Recognition of a DUF3574 domain by a small designed protein

A methionine on the last strand of the target, a DUF3574 domain-containing protein from Pseudomonadota, was the most distinctive residue of the site. In the starting design, a 69-residue minibinder, a strand paired with its backbone while a helix leaned on its side chain. All structures and binding effects described here came from a prediction model, and none from a laboratory experiment.

Target sequence: MNYNPQMARVILYFGLDRINKPQVTEEEWHKFLTEEITPNFPIGLTVTHGRGQYKAASGTLYDEDTKVLEIIYEHNSETDALIEDIRSSFKRQYDQESVLRVDSMAVASW

Starting binder sequence: SLKLYPVEVDDLDVEPEGDGKRVVADLSLYDEDGEELESHRVEFTSDTDDELDIRFEAGNVFYEWLKQQ

Predicted structure:
């Protein structure tokens, strides 16, 4: 069997609701995506829009519009830091409590 | 198009060894239908306490083994 490089896959969940403010707009999301995410992950990313329901660490139940971002990338300390910077930046800019991160591994085939 | 063949860490054992960690891990490779293609145990040393990093290290050692099959 002819195996190709191991790739990392991360899924990030960006809730769009804000406390006492209108939710993150499509224009705000597009700007964040194009300026802070896309330049760093050229191999592959996919964005979908969904409705997220989850319980925060505080115990609060959230039910909100959510952007779901899937990134295929090579995992190392630099790329991990880029992902963490994205999560921190979104939380700070858009008053979010958390950005859920789910990681997995795979061998890729082109 | 890009196809991904999942790699799972089925078991992970991490013990202190000197200034680092000794890691023994069982990994499996699956096809698109969820059928197991390969399974292999790896052993290596690690300098990190971060479990996610250790899991990716195990994946890399497993991948190097896969290339030889």
């Amino acid at each position: 069997m002819n195996y190709n490089p191991q790739m990392a896959r991360v899924i990030l969940y960006f809730g769009l609701d804000r406390i006492n403010k209108p939710q993150v707009t499509e224009e705000e999301w597009h700007k964040f995506l194009t300026e802070e995410i896309t330049p760093n992950f050229p191999i592959g990313l996919t964005v979908t829009h969904g409705r997220g329901q989850y319980k925060a660490a505080s115990g609060t139940l959230y039910d909100e519009d959510t952007k779901v971002l899937e990134i295929i990338y090579e995992h190392n300390s630099e790329t991990d830091a880029l992902i963490e910077d994205i999560r921190s930046s979104f939380k700070r800019q858009y008053d979010q409590e958390s950005v859920l991160r789910v990681d997995s591994m795979a061998v890729a085939s082109w | 198009s890009l196809k991904l063949y999942p790699v799972e860490v089925d078991d992970l054992d991490v013990e202190p060894e000197g200034d680092g960690k000794r890691v023994v891990a069982d990994l499996s490779l699956y096809d698109e239908d969820g059928e197991e293609l390969e399974s292999h145990r790896v052993e290596f040393t690690s300098d990190t306490d971060d479990e996610l990093d250790i899991r990716f290290e195990a994946g890399n050692v497993f991948y190097e083994w896969l290339k030889q099959q």

That methionine was M105. The binder's first strand ran antiparallel to it, with K3, Y5 and V7 making backbone hydrogen bonds to the target's S109, V107 and M105, respectively. From the binder's helix, L52 touched the target's D103, D53 hydrogen-bonded to H75, F56 lay against A8, H75 and M105, and Y63 reached the target's N-terminal loop. Each round tested one or more binder mutations on the best design so far.

Round 1 tried L4I, and the design ranked worse. On the binder's first strand, L4 had rested against the target's A106 and A108. With isoleucine the model could not place the binder reliably, leaving no new contacts to compare. Branching next to the backbone may have suited this flat alanine surface less well than the longer reach of leucine. L4 stayed.

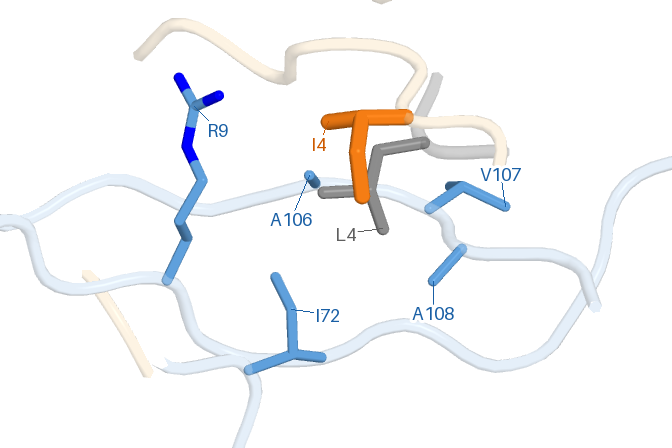
L4I with the old side chain in gray, the new one in orange, and target residues including I72, A106 and A108 in blue. Dashes in these pictures mark polar contacts in a single prediction; the description keeps to bonds found in a majority of the models.

In round 2, Y5F left the score about level. The backbone hydrogen bond to the target's V107 survived, while the ring's contact shifted from S109 to V107. The hydroxyl seemed to add little at this strand position, and tyrosine was retained.

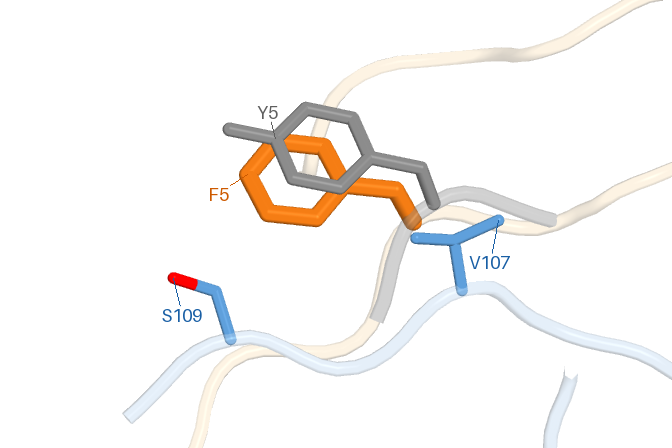
Y5F beside the target's V107 and S109.

Round 3 introduced L52W, which ranked better. The leucine, on the binder's helix, had touched only the target's D103, whereas tryptophan spread across H75, D103, S104 and M105. The binder's F56 also gained contact with the target's Q6, including a hydrogen bond from its own backbone. The broad indole ring probably covered surface that leucine had left open, and W52 was carried forward.

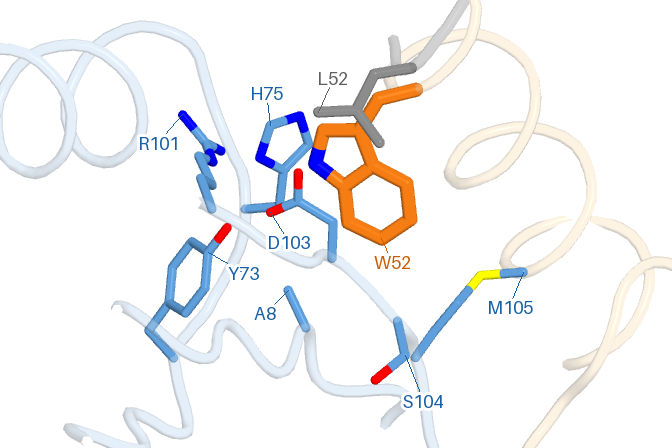
L52W among target residues including H75, D103, S104 and M105.

F56Y, in round 4, was superior by the score. One helical turn from W52, the ring kept its contacts with the target's Q6, A8, H75 and M105 and added M7, although the binder's Y5 lost touch with S109. Later models of this tyrosine showed hydrogen bonds to the target backbone at Q6 and H75. A hydroxyl able to meet backbone polar groups, on a ring that still covered the methionine, was a plausible reason for the gain. Y56 joined the best design so far.

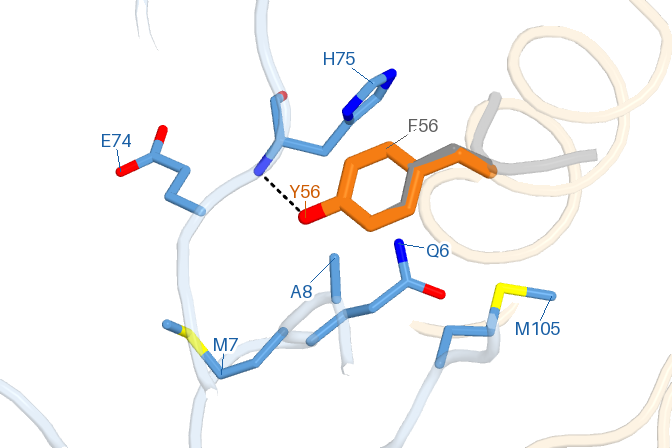
F56Y with the target's Q6, M7, A8, E74, H75 and M105.

Round 5 made the mutation Y63I, and by the model the design was far more likely to bind. Further along the helix, the tyrosine had been lying against Y3, N4 and P5 of the target's N-terminal loop. Isoleucine exchanged these contacts for one with V107 on the target strand. Elsewhere, the binder's W52 regained a contact with M105 that came and went between models, and its L2 lost one with I72. A compact aliphatic group against a valine may have seated the helix better than a bulky ring against a loop. I63 was adopted.

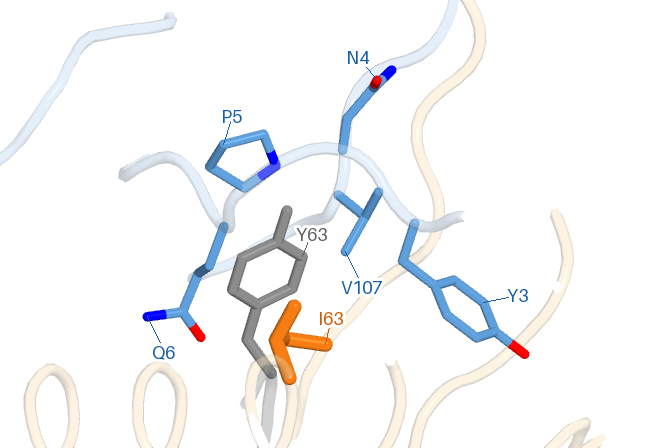
Y63I near the target's Y3, N4, P5, Q6 and V107.

With T48S in round 6, the ranking was essentially unchanged. Neither residue made a lasting contact with the target from this binder loop, so the lost methyl group had no apparent role in recognition. T48 remained.

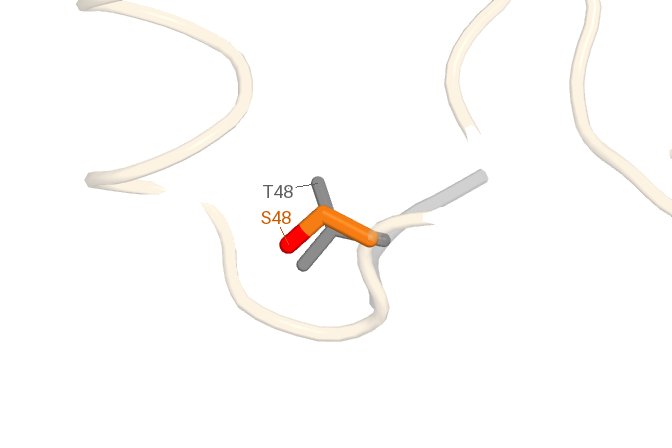
T48S, with no target residue close enough to be drawn.

Round 7 combined D53G, Y56H and K67R, and the result was far inferior by the score. All lay on the binder's helix, where D53 had hydrogen-bonded to the target's H75, Y56 had filled the area around A8 and M105, and K67 had grazed Y3. The mutant gave no dependable model of the complex. Glycine removes the carboxylate and tends to destabilize helices, and histidine is shorter and more polar than tyrosine, but the blame could not be divided among the mutations. None was kept.

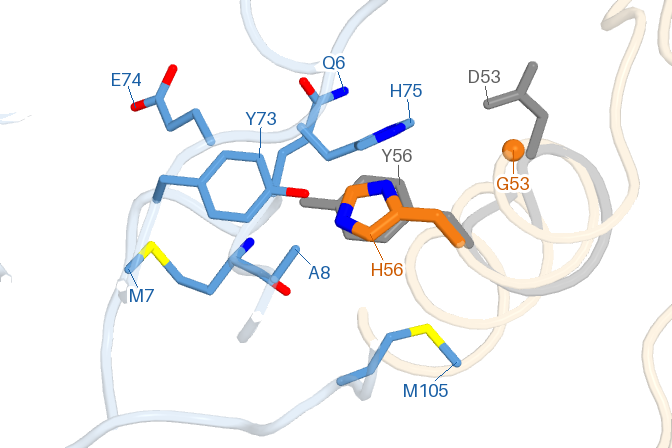
Y56H and D53G near target residues including Q6, A8, H75 and M105.

V7L was tested in round 8 and ranked far worse. The binder's V7 had nestled against the target's M105 and A106. Leucine kept the backbone hydrogen bond and the contact with M105, but touched Q6 in place of A106. Valine is short and favors strand geometry, and the longer side chain probably fitted poorly in this part of the interface. V7 stayed.

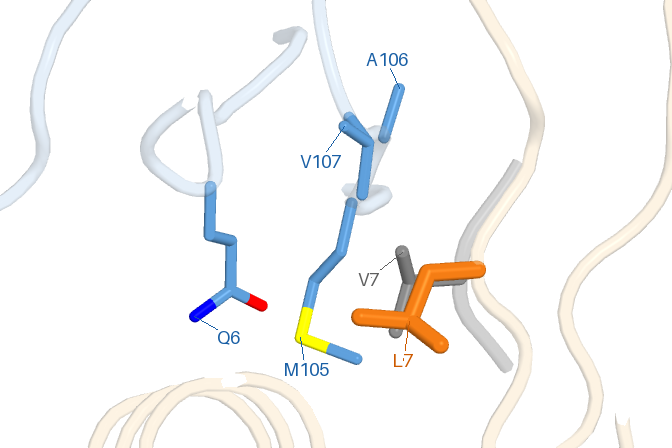
V7L with the target's Q6, M105, A106 and V107.

Round 9 tested H40N, which scored much as before. This position on the binder's third strand had no consistent contact with the target as either histidine or asparagine, and the mutation was set aside.

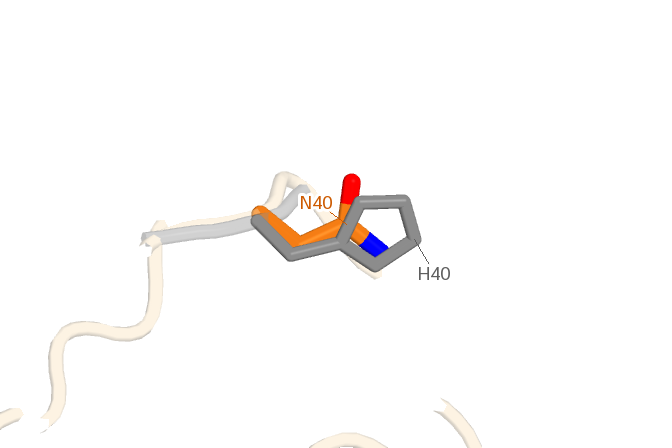
H40N, with no target residue within drawing range.

In round 10, Q68E left the design about as likely to bind, by the model. The added negative charge sat at the end of the binder's helix, where neither side chain engaged the target steadily. Glutamine was retained.

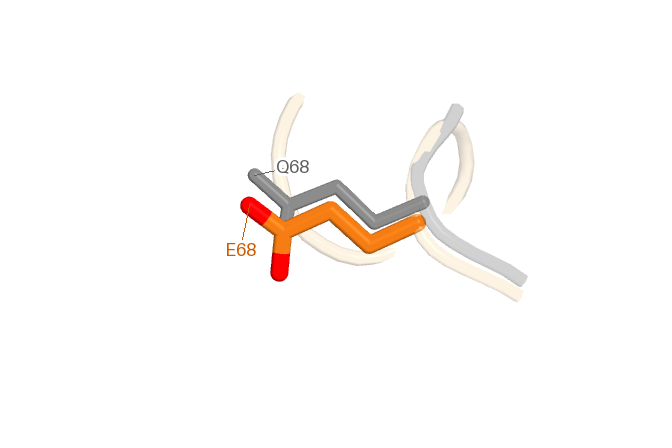
Q68E, shown without target residues because none lay close enough.

The mutation in round 11 was P6M, and it made the design far less likely to bind, by the model. The proline, in the binder's pairing strand, had only brushed the target's M105 and A106, while methionine lay against R9 and A106. More contact thus came with a poorer prediction. Proline's restricted backbone may have held the strand in a useful shape, and P6 was kept.

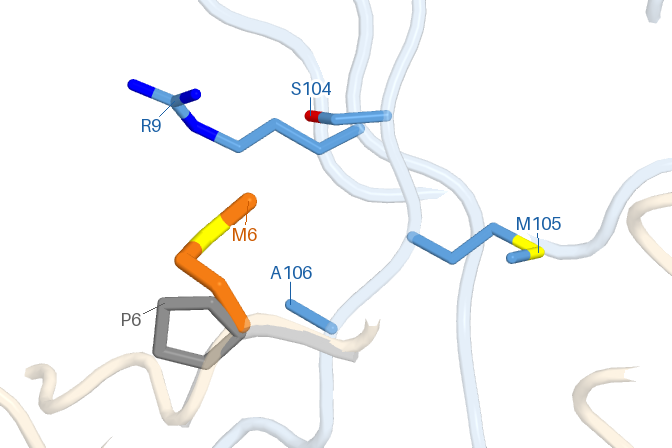
P6M beside the target's R9, S104, M105 and A106.

Round 12 put P6Y at the same position, and it ranked far worse. The tyrosine leaned on the target's R9, and the binder's L4 and V7 both lost their contacts with A106. Together with the methionine result, this suggested that a large side chain here, or the loss of proline's rigidity, disturbed the lie of the strand. Proline again stayed.

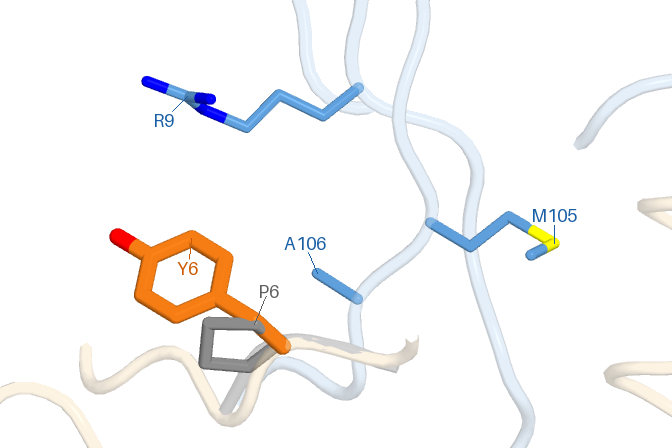
P6Y beside the target's R9, M105 and A106.

In round 13, S1M, L29I and Y56F together were far inferior by the score. The binder's first residue still only skimmed the target's S109 and W110, and I29 on its second strand touched Y3 and V107 as leucine had. F56 kept the ring contacts but lost the hydrogen bonds to the target backbone at Q6 and H75. That loss agreed with round 4, although the other mutations may have contributed to so large a drop. The set was discarded.

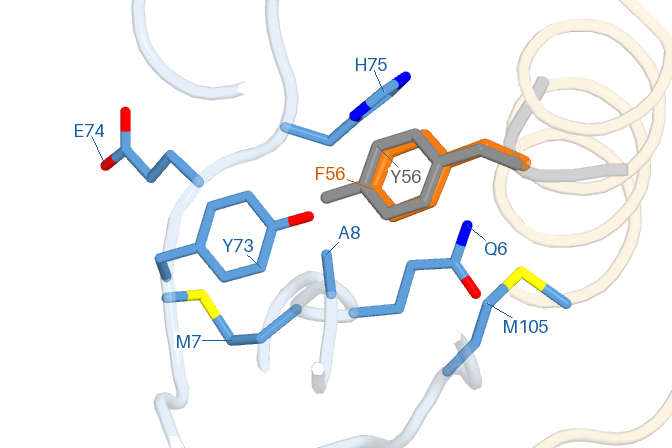
Y56F with target residues including Q6, M7, A8, H75 and M105.

L2I, in round 14, ranked about the same. Both side chains lay against the target's terminal W110 from the loop at the start of the binder. This peripheral contact appeared to accept either aliphatic shape, and L2 remained.

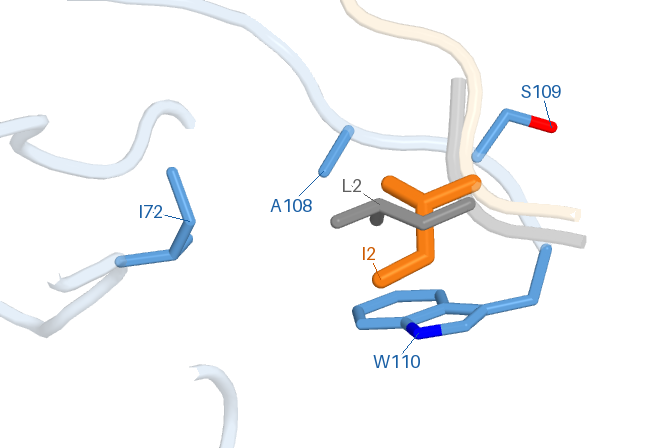
L2I near the target's I72, A108, S109 and W110.

Round 15 tried I63V, which was inferior by the score. Isoleucine had sat firmly on the target's V107, but valine, shorter by one carbon, only grazed N4, Q6 and V107. With tyrosine also ranking below isoleucine, the position seemed to need a compact side chain that was still long enough to reach V107. I63 was retained.

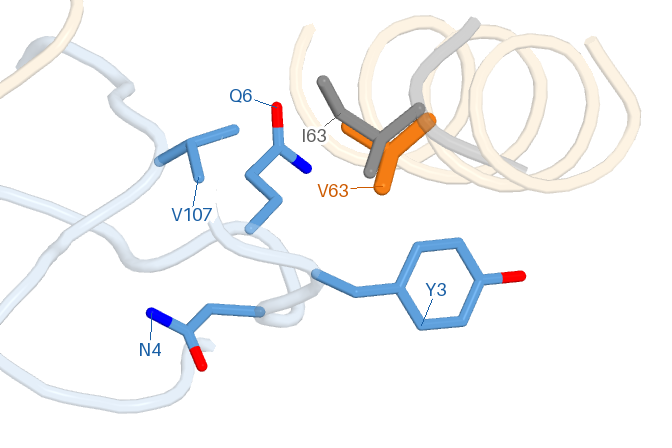
I63V with the target's Y3, N4, Q6 and V107.

For E38D in round 16, the score hardly moved. On the binder's third strand, glutamate had made only faint contact with the target's Y3, and aspartate formed a hydrogen bond to it. An exposed hydrogen bond competes with water, which may explain why it brought no clear benefit. E38 stayed.

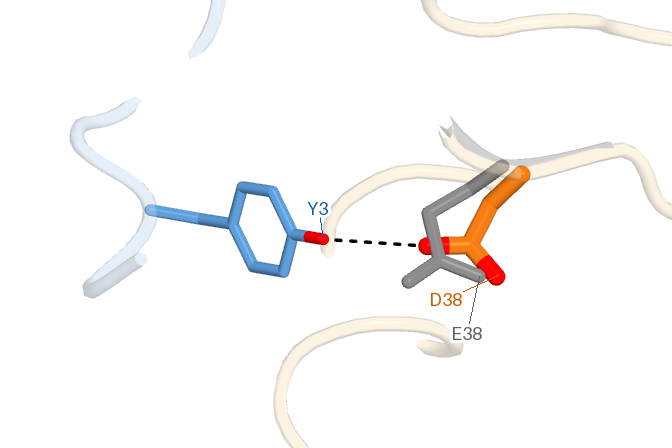
E38D next to the target's Y3.

Round 17 brought D11E, L27M and L66A together, and the design ranked better. The binder's residue 11 remained clear of the target, while M27 on its second strand came just within reach of the target's M105. On the helix, A66 kept leucine's contact with the target's Y3, and the binder's E38 now rested against that tyrosine and hydrogen-bonded to it. The smaller alanine may have let Y3 settle differently, but no mutation was tested alone, so the credit belonged to the set. All three were carried forward.

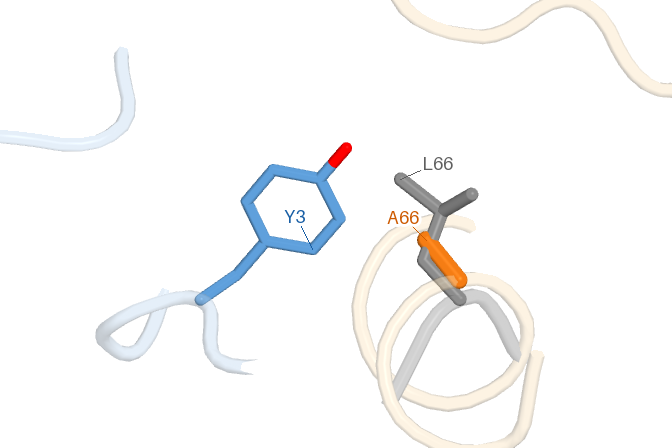
L66A next to the target's Y3.

With S1Q, K3P and V7L in round 18, the design was far less likely to bind, by the model. The binder's Q1 had no steady partner, P3 retained a backbone hydrogen bond to the target's S109, and L7 again traded A106 for Q6. The binder's L2, E38 and Y56 lost packing against W110, Y3 and M7, respectively, despite new contacts from its Y5, L29 and W52. V7L alone had caused a large drop in round 8 and could have accounted for this one. The mutations were not kept.

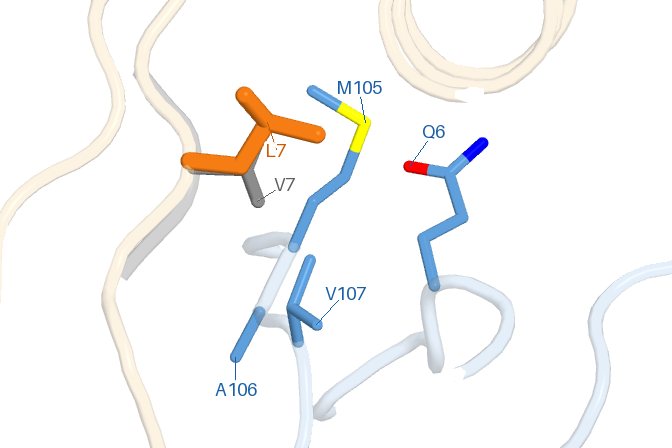
V7L alongside the target's Q6, M105, A106 and V107.

Round 19 combined K3S, L37I and Y56L and ranked far worse. The binder's S3 preserved the backbone pairing with the target's S109, and I37 touched Y3 as lightly as leucine had. L56 still met H75 and M105, but lost the packing on Q6, M7 and A8 and the hydrogen bond to the Q6 backbone. The binder's D53 also lost its hydrogen bond to H75, and its W52 and E38 slipped off A8 and Y3. Removal of the tyrosine was the likeliest cause, though it was not isolated, and the set was dropped.

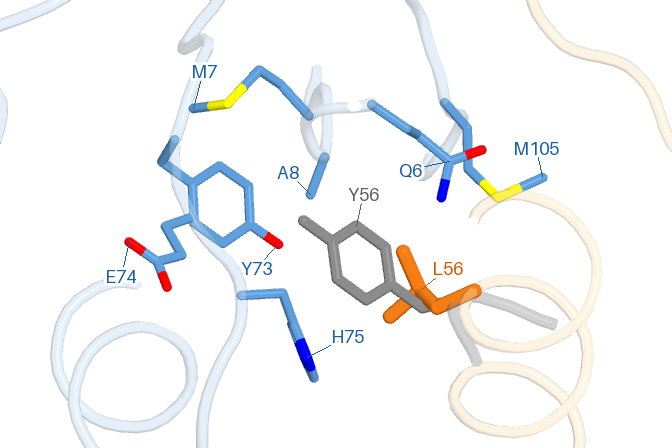
Y56L with target residues including Q6, M7, A8, H75 and M105.

The best design overall was that of round 17, carrying D11E, L27M, L52W, F56Y, Y63I and L66A. It ranked far better than the start, and its interface was predicted with confidence.

Final binder sequence: SLKLYPVEVDELDVEPEGDGKRVVADMSLYDEDGEELESHRVEFTSDTDDEWDIRYEAGNVFIEWAKQQ

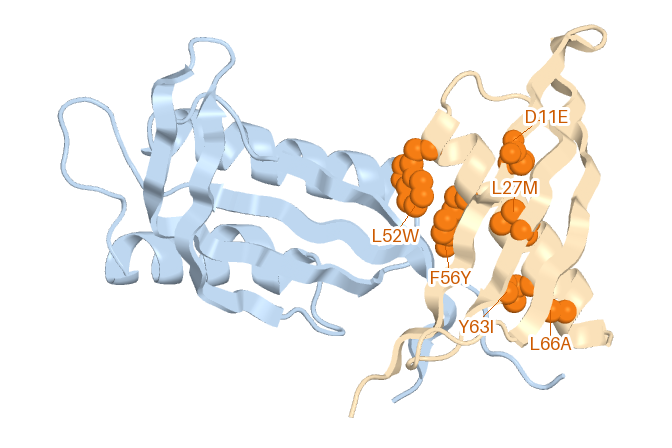
The final complex, with the target in pale blue, the binder in pale orange and the side chains that differ from the start as orange spheres.

For this target, the predictions favored a binder strand paired through its backbone with M105, V107 and S109. On that strand they preferred leucine at binder position 4, against the target's alanines, proline at 6 and a short valine at 7. Isoleucine at 4, large side chains at 6 and leucine at 7 were the choices to avoid, whereas conservative swaps at 2 and 5 and away from the interface made little difference.

On the binder's helix, the predictions favored a broad tryptophan at 52, across the target's H75 and D103 to M105, and a tyrosine at 56, whose ring covered A8 and M105 and whose hydroxyl could reach the target backbone. At 63 they favored isoleucine against V107 over both the bulkier tyrosine and the shorter valine. The binder's D53 and N60 supplied hydrogen bonds to the target's H75 and Q6, and its L29, E38, A66 and K67 gathered around Y3, although the need for each of these contacts was not established.